# A minibinder for D,D-heptose 1,7-bisphosphate phosphatase

The target was D,D-heptose 1,7-bisphosphate phosphatase from an unclassified Quinella, possibly a single domain of it.

Target sequence: MIQAIFFDRDGVLNEEVGYLWEIERFQWIDGAREAIKFCNERGILTIVVTNQSGIARGMYTAHHVDALHDFMQKSLAEVDAHIDGFYYCPHYPEGSVKEFSVVCDCRKPKPGMILKACKEFQIQPAQAILFGDSERDIEAAKAAGLRAGIFFSGGNLLEKILQHVEDAS

Starting binder: QLEAEILALLRRRRRYRVMYLLIRRLRARGYSAEVAFQARMEVRREYGSGPYYAGYEDDEDDDSEEGERRRRRVLRRILAILAANQ

Co-folded model of the target and the binder:
Amino acid sequence: MIQAIFFDRDGVLNEEVGYLWEIERFQWIDGAREAIKFCNERGILTIVVTNQSGIARGMYTAHHVDALHDFMQKSLAEVDAHIDGFYYCPHYPEGSVKEFSVVCDCRKPKPGMILKACKEFQIQPAQAILFGDSERDIEAAKAAGLRAGIFFSGGNLLEKILQHVEDAS
Amino acid sequence: QLEAEILALLRRRRRYRVMYLLIRRLRARGYSAEVAFQARMEVRREYGSGPYYAGYEDDEDDDSEEGERRRRRVLRRILAILAANQ
């Protein structure tokens, strides 16, 4: 049985618009809220892991990202769903914001965000899968020892998850 | 018994983790996601909106009487939300 699903945010849960921070530009990927609700109903933990280098690049702040994630939770609550945890990496070595212009262990493809969530939620990595839209997501999942990293390349996210979660017999 | 469970959660380290565990516990008890989110926001209101990035460490617990008074204040606010939104 799968204990947890990790999600990339941009391009998996929300439409990719490049450096998204403004709530008014946010749009859910088709089936994303339903996918989260499906996980909730099955007791599967839902964890977001996302690179947010726009913070280090001075394009938005950690407070903007926190506010967007609060908005996502509020929007999910409208359909009686929730995300169990959000983890983001604010770093980029060649950024303009000194505090965040560092080399780190959390920026994907490094597994730091996934490993931190596993420790904090007591998730066995081999009992979790990740959905991402880039090679660095898949590489991060592999480096963390997850059961699988799965490409999501568009379409309905719930339908994609149903193909990989045992199911409904 | 729910009061004691919420207070035990509020005593755990890493306030951002407390907020997500609170949602999960209230959802398991049958509260709607809207009610659980409102309750979680009382933790944010009391302790601030510390960033949730992977390297952030906000969890030096305050074991003083003042720290306990803060936790019980948050508890009372959460219980009021639960009672009002049954």

The site spanned target helices, strands and loops. The 86-residue binder's second helix lay against target residues including His82, Gly85 and Glu120, its third helix ran from target Asp70 to Asp80, and the following loop reached target Tyr88 and Lys116.

Every structure and binding effect described here was computed, not measured. Each round mutated the binder, starting from the best design so far.

## The two helices and the following loop

Round 1 introduced p.Tyr20Gln in the second helix, which likely won on predicted binding against the starting design. Tyrosine had rested on target Asp84, Gly85 and Phe86, whereas glutamine lay against Gly85 and Phe121. Binder Tyr16 gained a hydrogen bond to the target's Phe86 backbone, and the binder's loop traded one to target Lys116 for one to Asp66. A slimmer, neutral side chain may have let the helix settle against the strand. The mutation was kept.

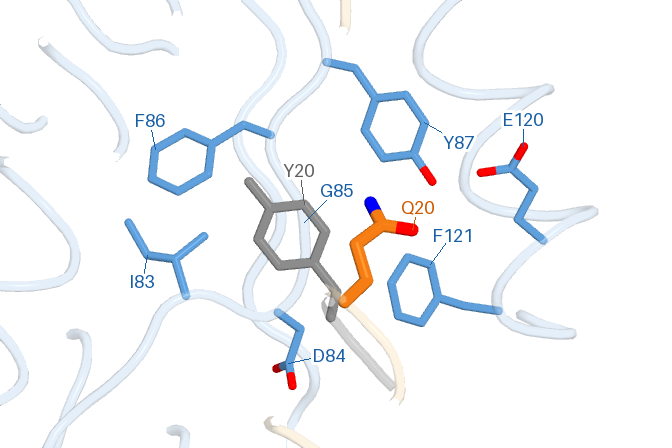
Binder p.Tyr20Gln near target Gly85, Phe86 and Phe121, with the old side chain gray, the new one orange and target residues blue. The close-ups each come from a single predicted structure, whose polar contacts are dashed; the description keeps to bonds found in a majority of the models.

Round 2 combined p.Tyr16Phe, p.Gln20Lys and p.Arg44Leu, a large predicted regression from the best design so far. No reliable placement emerged. The mutations removed the hydroxyl of binder Tyr16, put a charge beside target Gly85 and Phe121, and eliminated binder Arg44's salt bridge to target Asp70. Any could have been responsible, and all were dropped.

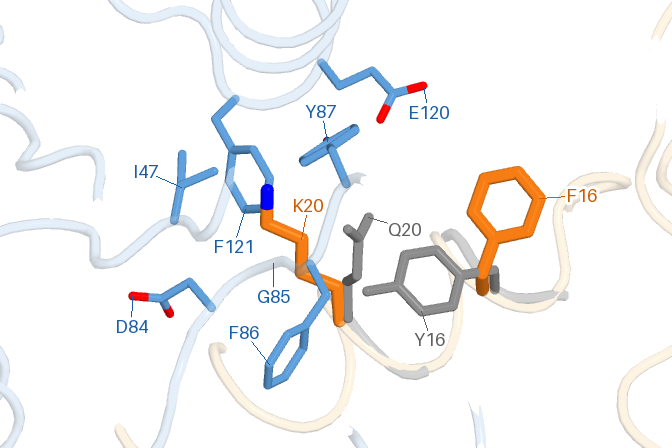
Binder p.Gln20Lys and p.Tyr16Phe overlaid on the earlier pose, near target Gly85, Phe86 and Phe121.

In round 3, p.Glu34Leu and p.Arg40Lys, both in the third helix, appeared to boost modelled binding. Glutamate had only grazed target Ala77, while leucine packed against it, plausibly a better partner for a methyl group. Lysine preserved the salt bridge to target Asp70, although binder Arg44 lost its packing there. Both were kept, their separate contributions unknown.

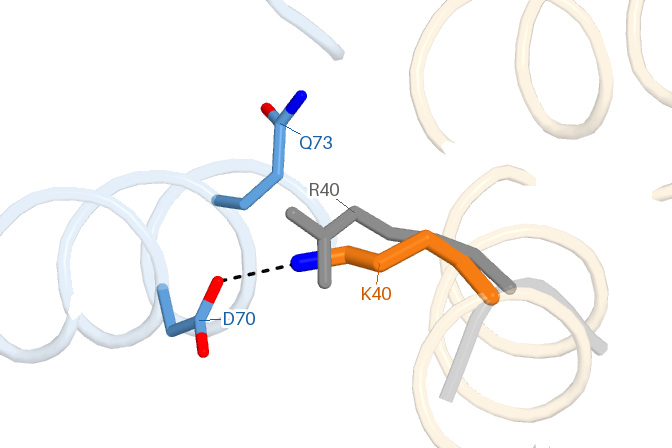
Binder p.Arg40Lys beside target Asp70 and Gln73.

In round 4, the variant with p.Gln20Arg, p.Lys40Ala and p.Glu57Val was computed to bind far less favorably than the best design so far. Its position on the target was uncertain. Alanine and valine could not make the former salt bridges to target Asp70 and Lys116, and arginine brought bulk and charge beside target Gly85. The causes could not be separated, and the set was discarded.

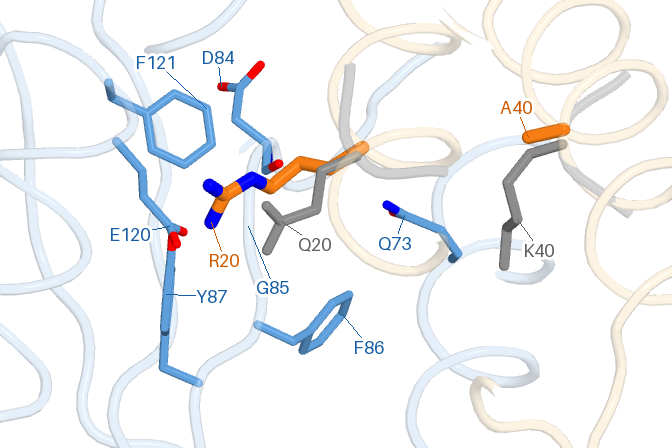
Binder p.Gln20Arg and p.Lys40Ala overlaid on the earlier pose, near target Gln73, Gly85 and Phe121.

Round 5 brought p.Arg25Leu in the second helix and p.Pro51Thr and p.Glu57Pro in the loop, which together likely beat the best design so far on predicted binding. Position 25 made no lasting contact before or after. Pro51 had brushed target Asp66 and Tyr88, whereas threonine packed on Tyr87. Proline at 57 gave up the salt bridge to target Lys116, so that pairing seemed dispensable.

The second helix also gained contacts: Tyr16 packed on target Glu120, Gln20 hydrogen-bonded to target Tyr87, and Arg24 paired with target Asp84. Moving a backbone-restricting proline may have reshaped the loop and eased the fit. All three mutations were carried forward.

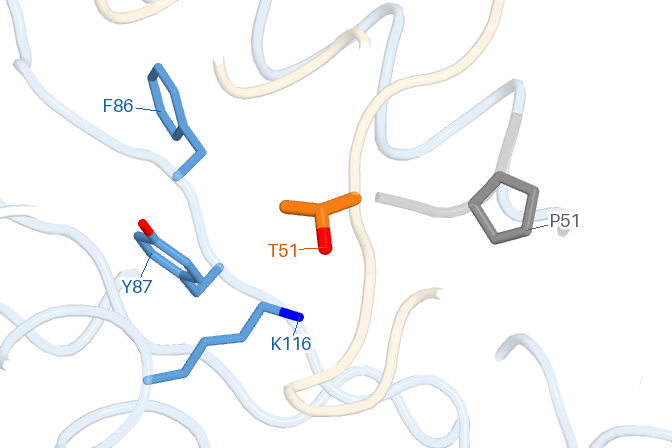
Binder p.Pro51Thr near target Phe86, Tyr87 and Lys116, with the old binder overlaid on the new pose.

## The third helix and Asp80

Round 6 tested p.Phe37Glu, a steep predicted step down from the best design so far. Phenylalanine had covered target Asp70, Gln73 and Lys74, and the variant found no dependable pose. Glutamate probably lost the broad packing surface of the ring while bringing a negative charge close to Asp70. Phenylalanine stayed.

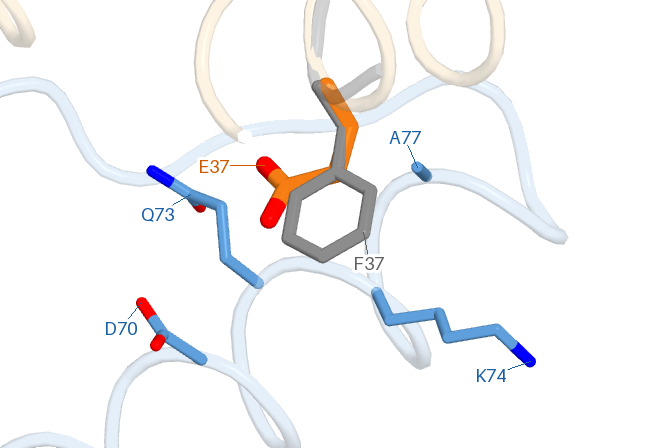
Binder p.Phe37Glu overlaid on the earlier pose, near target Asp70, Gln73 and Lys74.

In round 7, p.Ala33Glu and p.Tyr56Asn appeared to compromise modelled binding severely. The complex could not be placed with confidence. Binder Ala33 had nestled against target Ala77, Asp80 and Ala81, its backbone hydrogen-bonded to Asp80, while Tyr56 in the loop had no stable contact. Crowding and charge repulsion at 33 seemed the likelier cause, though the pairing left this unproven. Neither was kept.

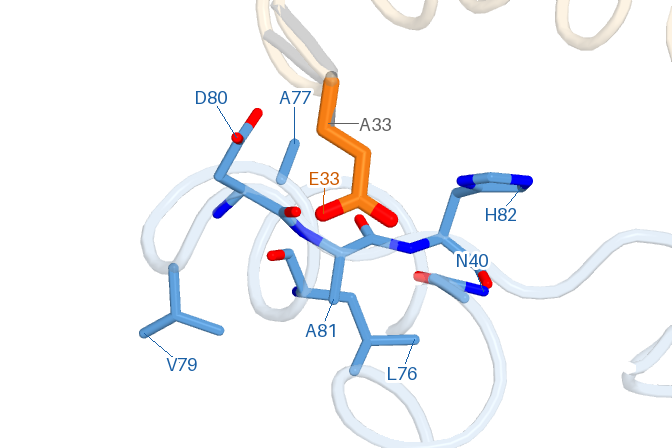
Binder p.Ala33Glu overlaid on the earlier pose, near target Ala77, Asp80 and Ala81.

## Contacts around Glu120, Tyr88 and Gly85

In round 8, the p.Arg17His and p.Ser32Arg variant bound much less favorably in simulation than the best design so far. It had no convincing pose. Binder Arg17 had lain along target Glu120 and hydrogen-bonded to its backbone, a reach that histidine probably lacked. Ser32, just before the third helix, had only skimmed target Asp80, and arginine there may have added unwelcome bulk. Both were dropped.

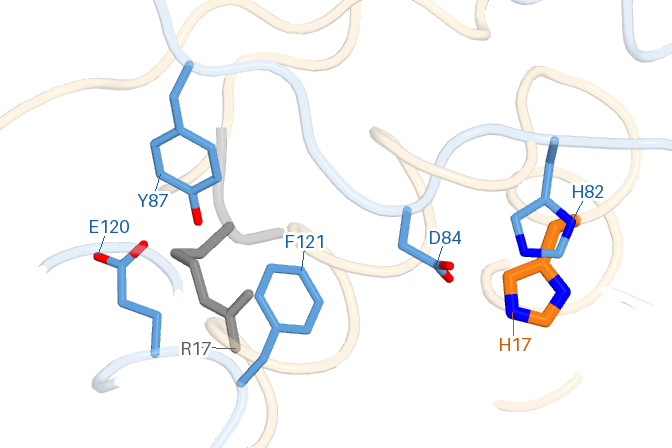
Binder p.Arg17His overlaid on the earlier pose, near target Glu120 and Phe121.

Round 9 tried p.Tyr52Met in the loop, which likely tied with the best design so far on predicted binding. Tyrosine had lightly touched target Tyr88, and methionine was similarly marginal against Phe86 and Tyr88. Binder Ala54 picked up target Cys106, while binder Ser49 lost its hydrogen bond to target Asp66. The position seemed peripheral, and tyrosine was retained.

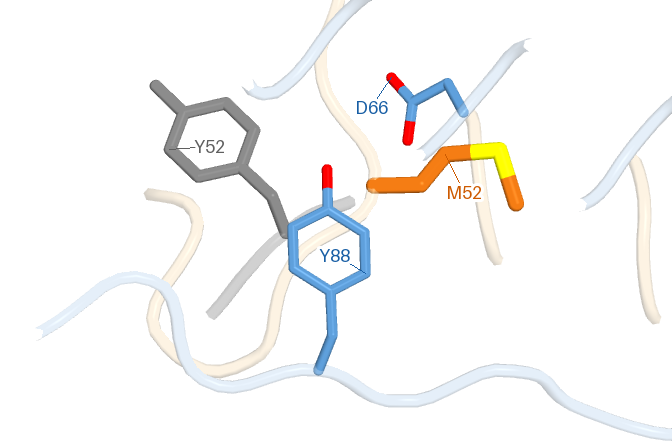
Binder p.Tyr52Met near target Asp66 and Tyr88, with the old binder overlaid on the new pose.

Round 10 paired p.Gln20Tyr with p.Gly55Gln, a major computed setback relative to the best design so far. The restored tyrosine packed on target Asp84, Gly85 and Phe121 but lacked glutamine's hydrogen bond to Tyr87, and binder Arg24 lost contact with target Phe121. In the loop, Gln55 reached target His91, Cys104 and Cys106, where glycine had made no steady contact. The result agreed with round 1, although losing glycine's flexibility may also have hurt. Neither mutation was adopted.

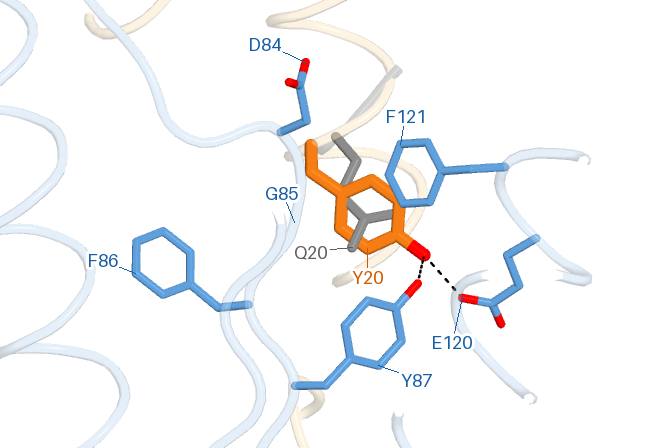
Binder p.Gln20Tyr near target Asp84, Gly85, Tyr87 and Phe121.

In round 11, p.Gln20Arg, p.Arg24Leu and p.Ser49Tyr appeared to weaken predicted binding sharply. No trustworthy arrangement was found. Three polar links were at stake: binder Gln20 to target Tyr87, binder Arg24 to target Asp84, and binder Ser49 to target Asp66. Leucine could not form a salt bridge, and the other replacements were much larger than the originals. The blame could not be divided, and all were discarded.

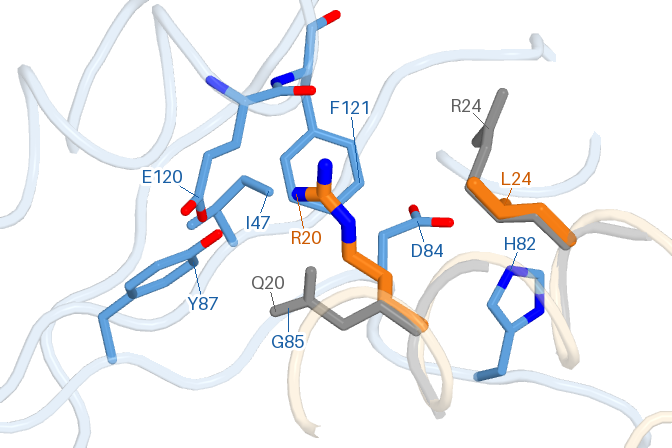
Binder p.Gln20Arg and p.Arg24Leu overlaid on the earlier pose, near target Asp84, Tyr87 and Phe121.

## Side chains facing Ala77 and Glu120

In round 12, the p.Ala33Met variant was modelled to bind far less favorably than the best design so far. Alanine's close fit against target Ala77, Asp80 and Ala81 gave way to an uncertain pose. Because methionine is uncharged, this result and round 7 together suggested that there was little room for anything larger. Alanine stayed.

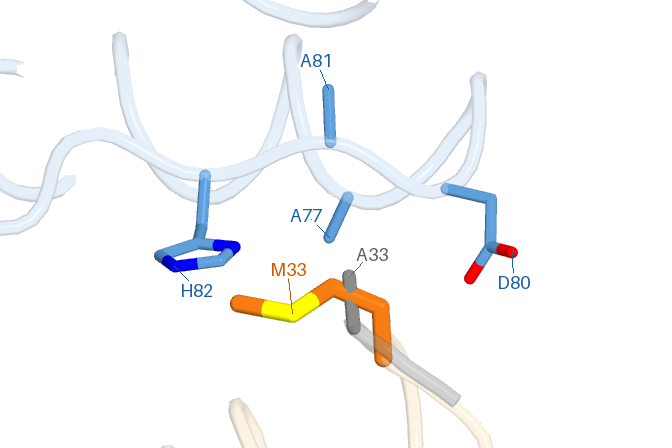
Binder p.Ala33Met near target Ala77, Asp80 and Ala81.

Round 13 introduced p.Arg17Met, which likely lost on predicted binding to the best design so far. Methionine packed on target Glu120 and Phe121 but could not supply arginine's hydrogen bond to the Glu120 backbone. Binder Gln20 and Ser49 lost their hydrogen bonds and Arg24 left target Phe121, though binder Ala54 gained target Cys106. Length without a polar tip seemed insufficient, and the mutation was dropped.

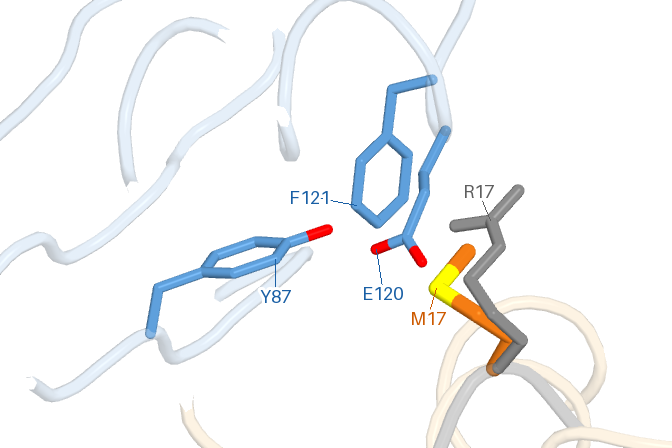
Binder p.Arg17Met near target Tyr87, Glu120 and Phe121.

Round 14 tested p.Arg17Asn, a predicted regression from the best design so far. Asparagine merely brushed target Phe86 and Glu120. Binder Arg14 and Tyr16 lost their polar links to target Glu120, Gln20 lost its bond to target Tyr87, and binder Arg15 came near the like-charged target Lys119. Some new packing on target Asp84 and Asp66 did not appear to compensate. Polarity without length also seemed insufficient, so arginine remained.

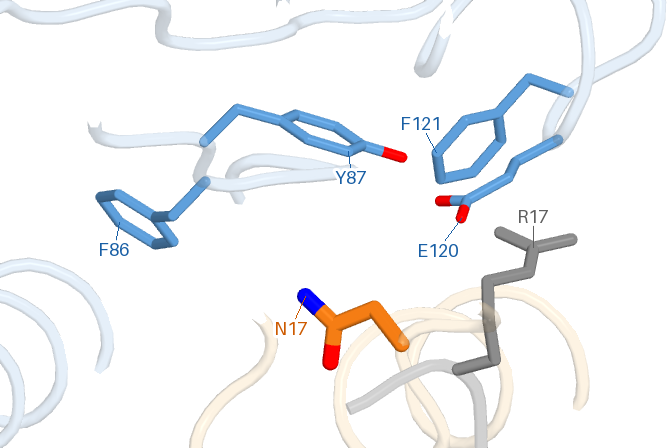
Binder p.Arg17Asn near target Phe86, Tyr87 and Glu120.

In round 15, p.Leu34Val appeared to impair computed binding greatly. Leucine had packed on target Ala77, and the variant had no well-defined pose. Valine is shorter and less suited to a helix, but that single contact did not explain so large an effect. Leucine was retained.

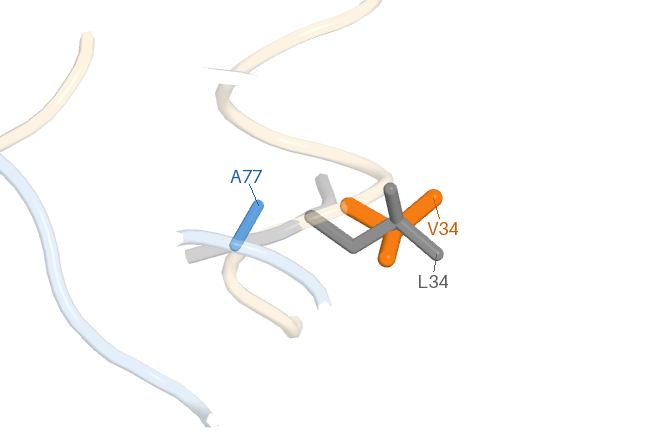
Binder p.Leu34Val beside target Ala77.

## The whole interface

The best design overall came from round 5 and carried p.Tyr20Gln, p.Arg25Leu, p.Glu34Leu, p.Arg40Lys, p.Pro51Thr and p.Glu57Pro. It was predicted to bind far better than the start, with a confidently modelled interface.

Final binder: QLEAEILALLRRRRRYRVMQLLIRLLRARGYSALVAFQAKMEVRREYGSGTYYAGYPDDEDDDSEEGERRRRRVLRRILAILAANQ

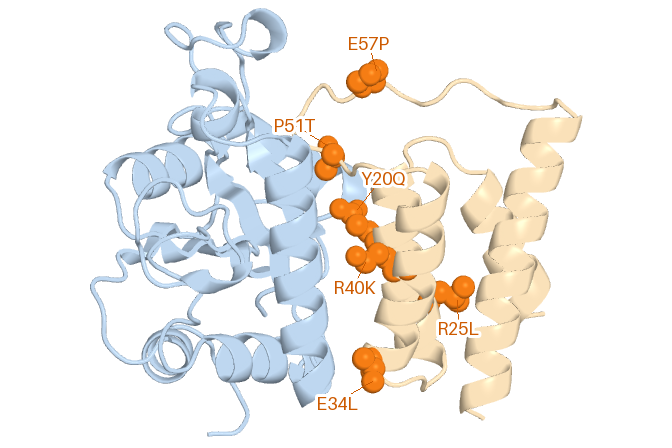
The final complex, with the target pale blue, the binder pale orange and side chains that differ from the start as orange spheres.

On the binder's second helix, the predictions favored a long, hydrogen-bonding arginine at 17 against target Glu120 and a slim, neutral glutamine at 20 between target Gly85, Tyr87 and Phe121. On the third helix, they favored a small alanine at 33, leucine at 34 against target Ala77, and a broad phenylalanine at 37 across target Asp70, Gln73 and Lys74.

Positive binder side chains met the target's acids: Arg14 with Glu120, Arg24 with Asp84, Arg27 with Asp80, and Lys40 and Arg44 with Asp70, although none was tested alone. The binder's loop tolerated methionine at 52 and could do without its salt bridge to target Lys116.

The predictions argued against bulk at binder position 33, an acid at 37, valine at 34, and shorter or nonpolar residues at 17. They also disfavored tyrosine at 20 and, less certainly, a positive charge there.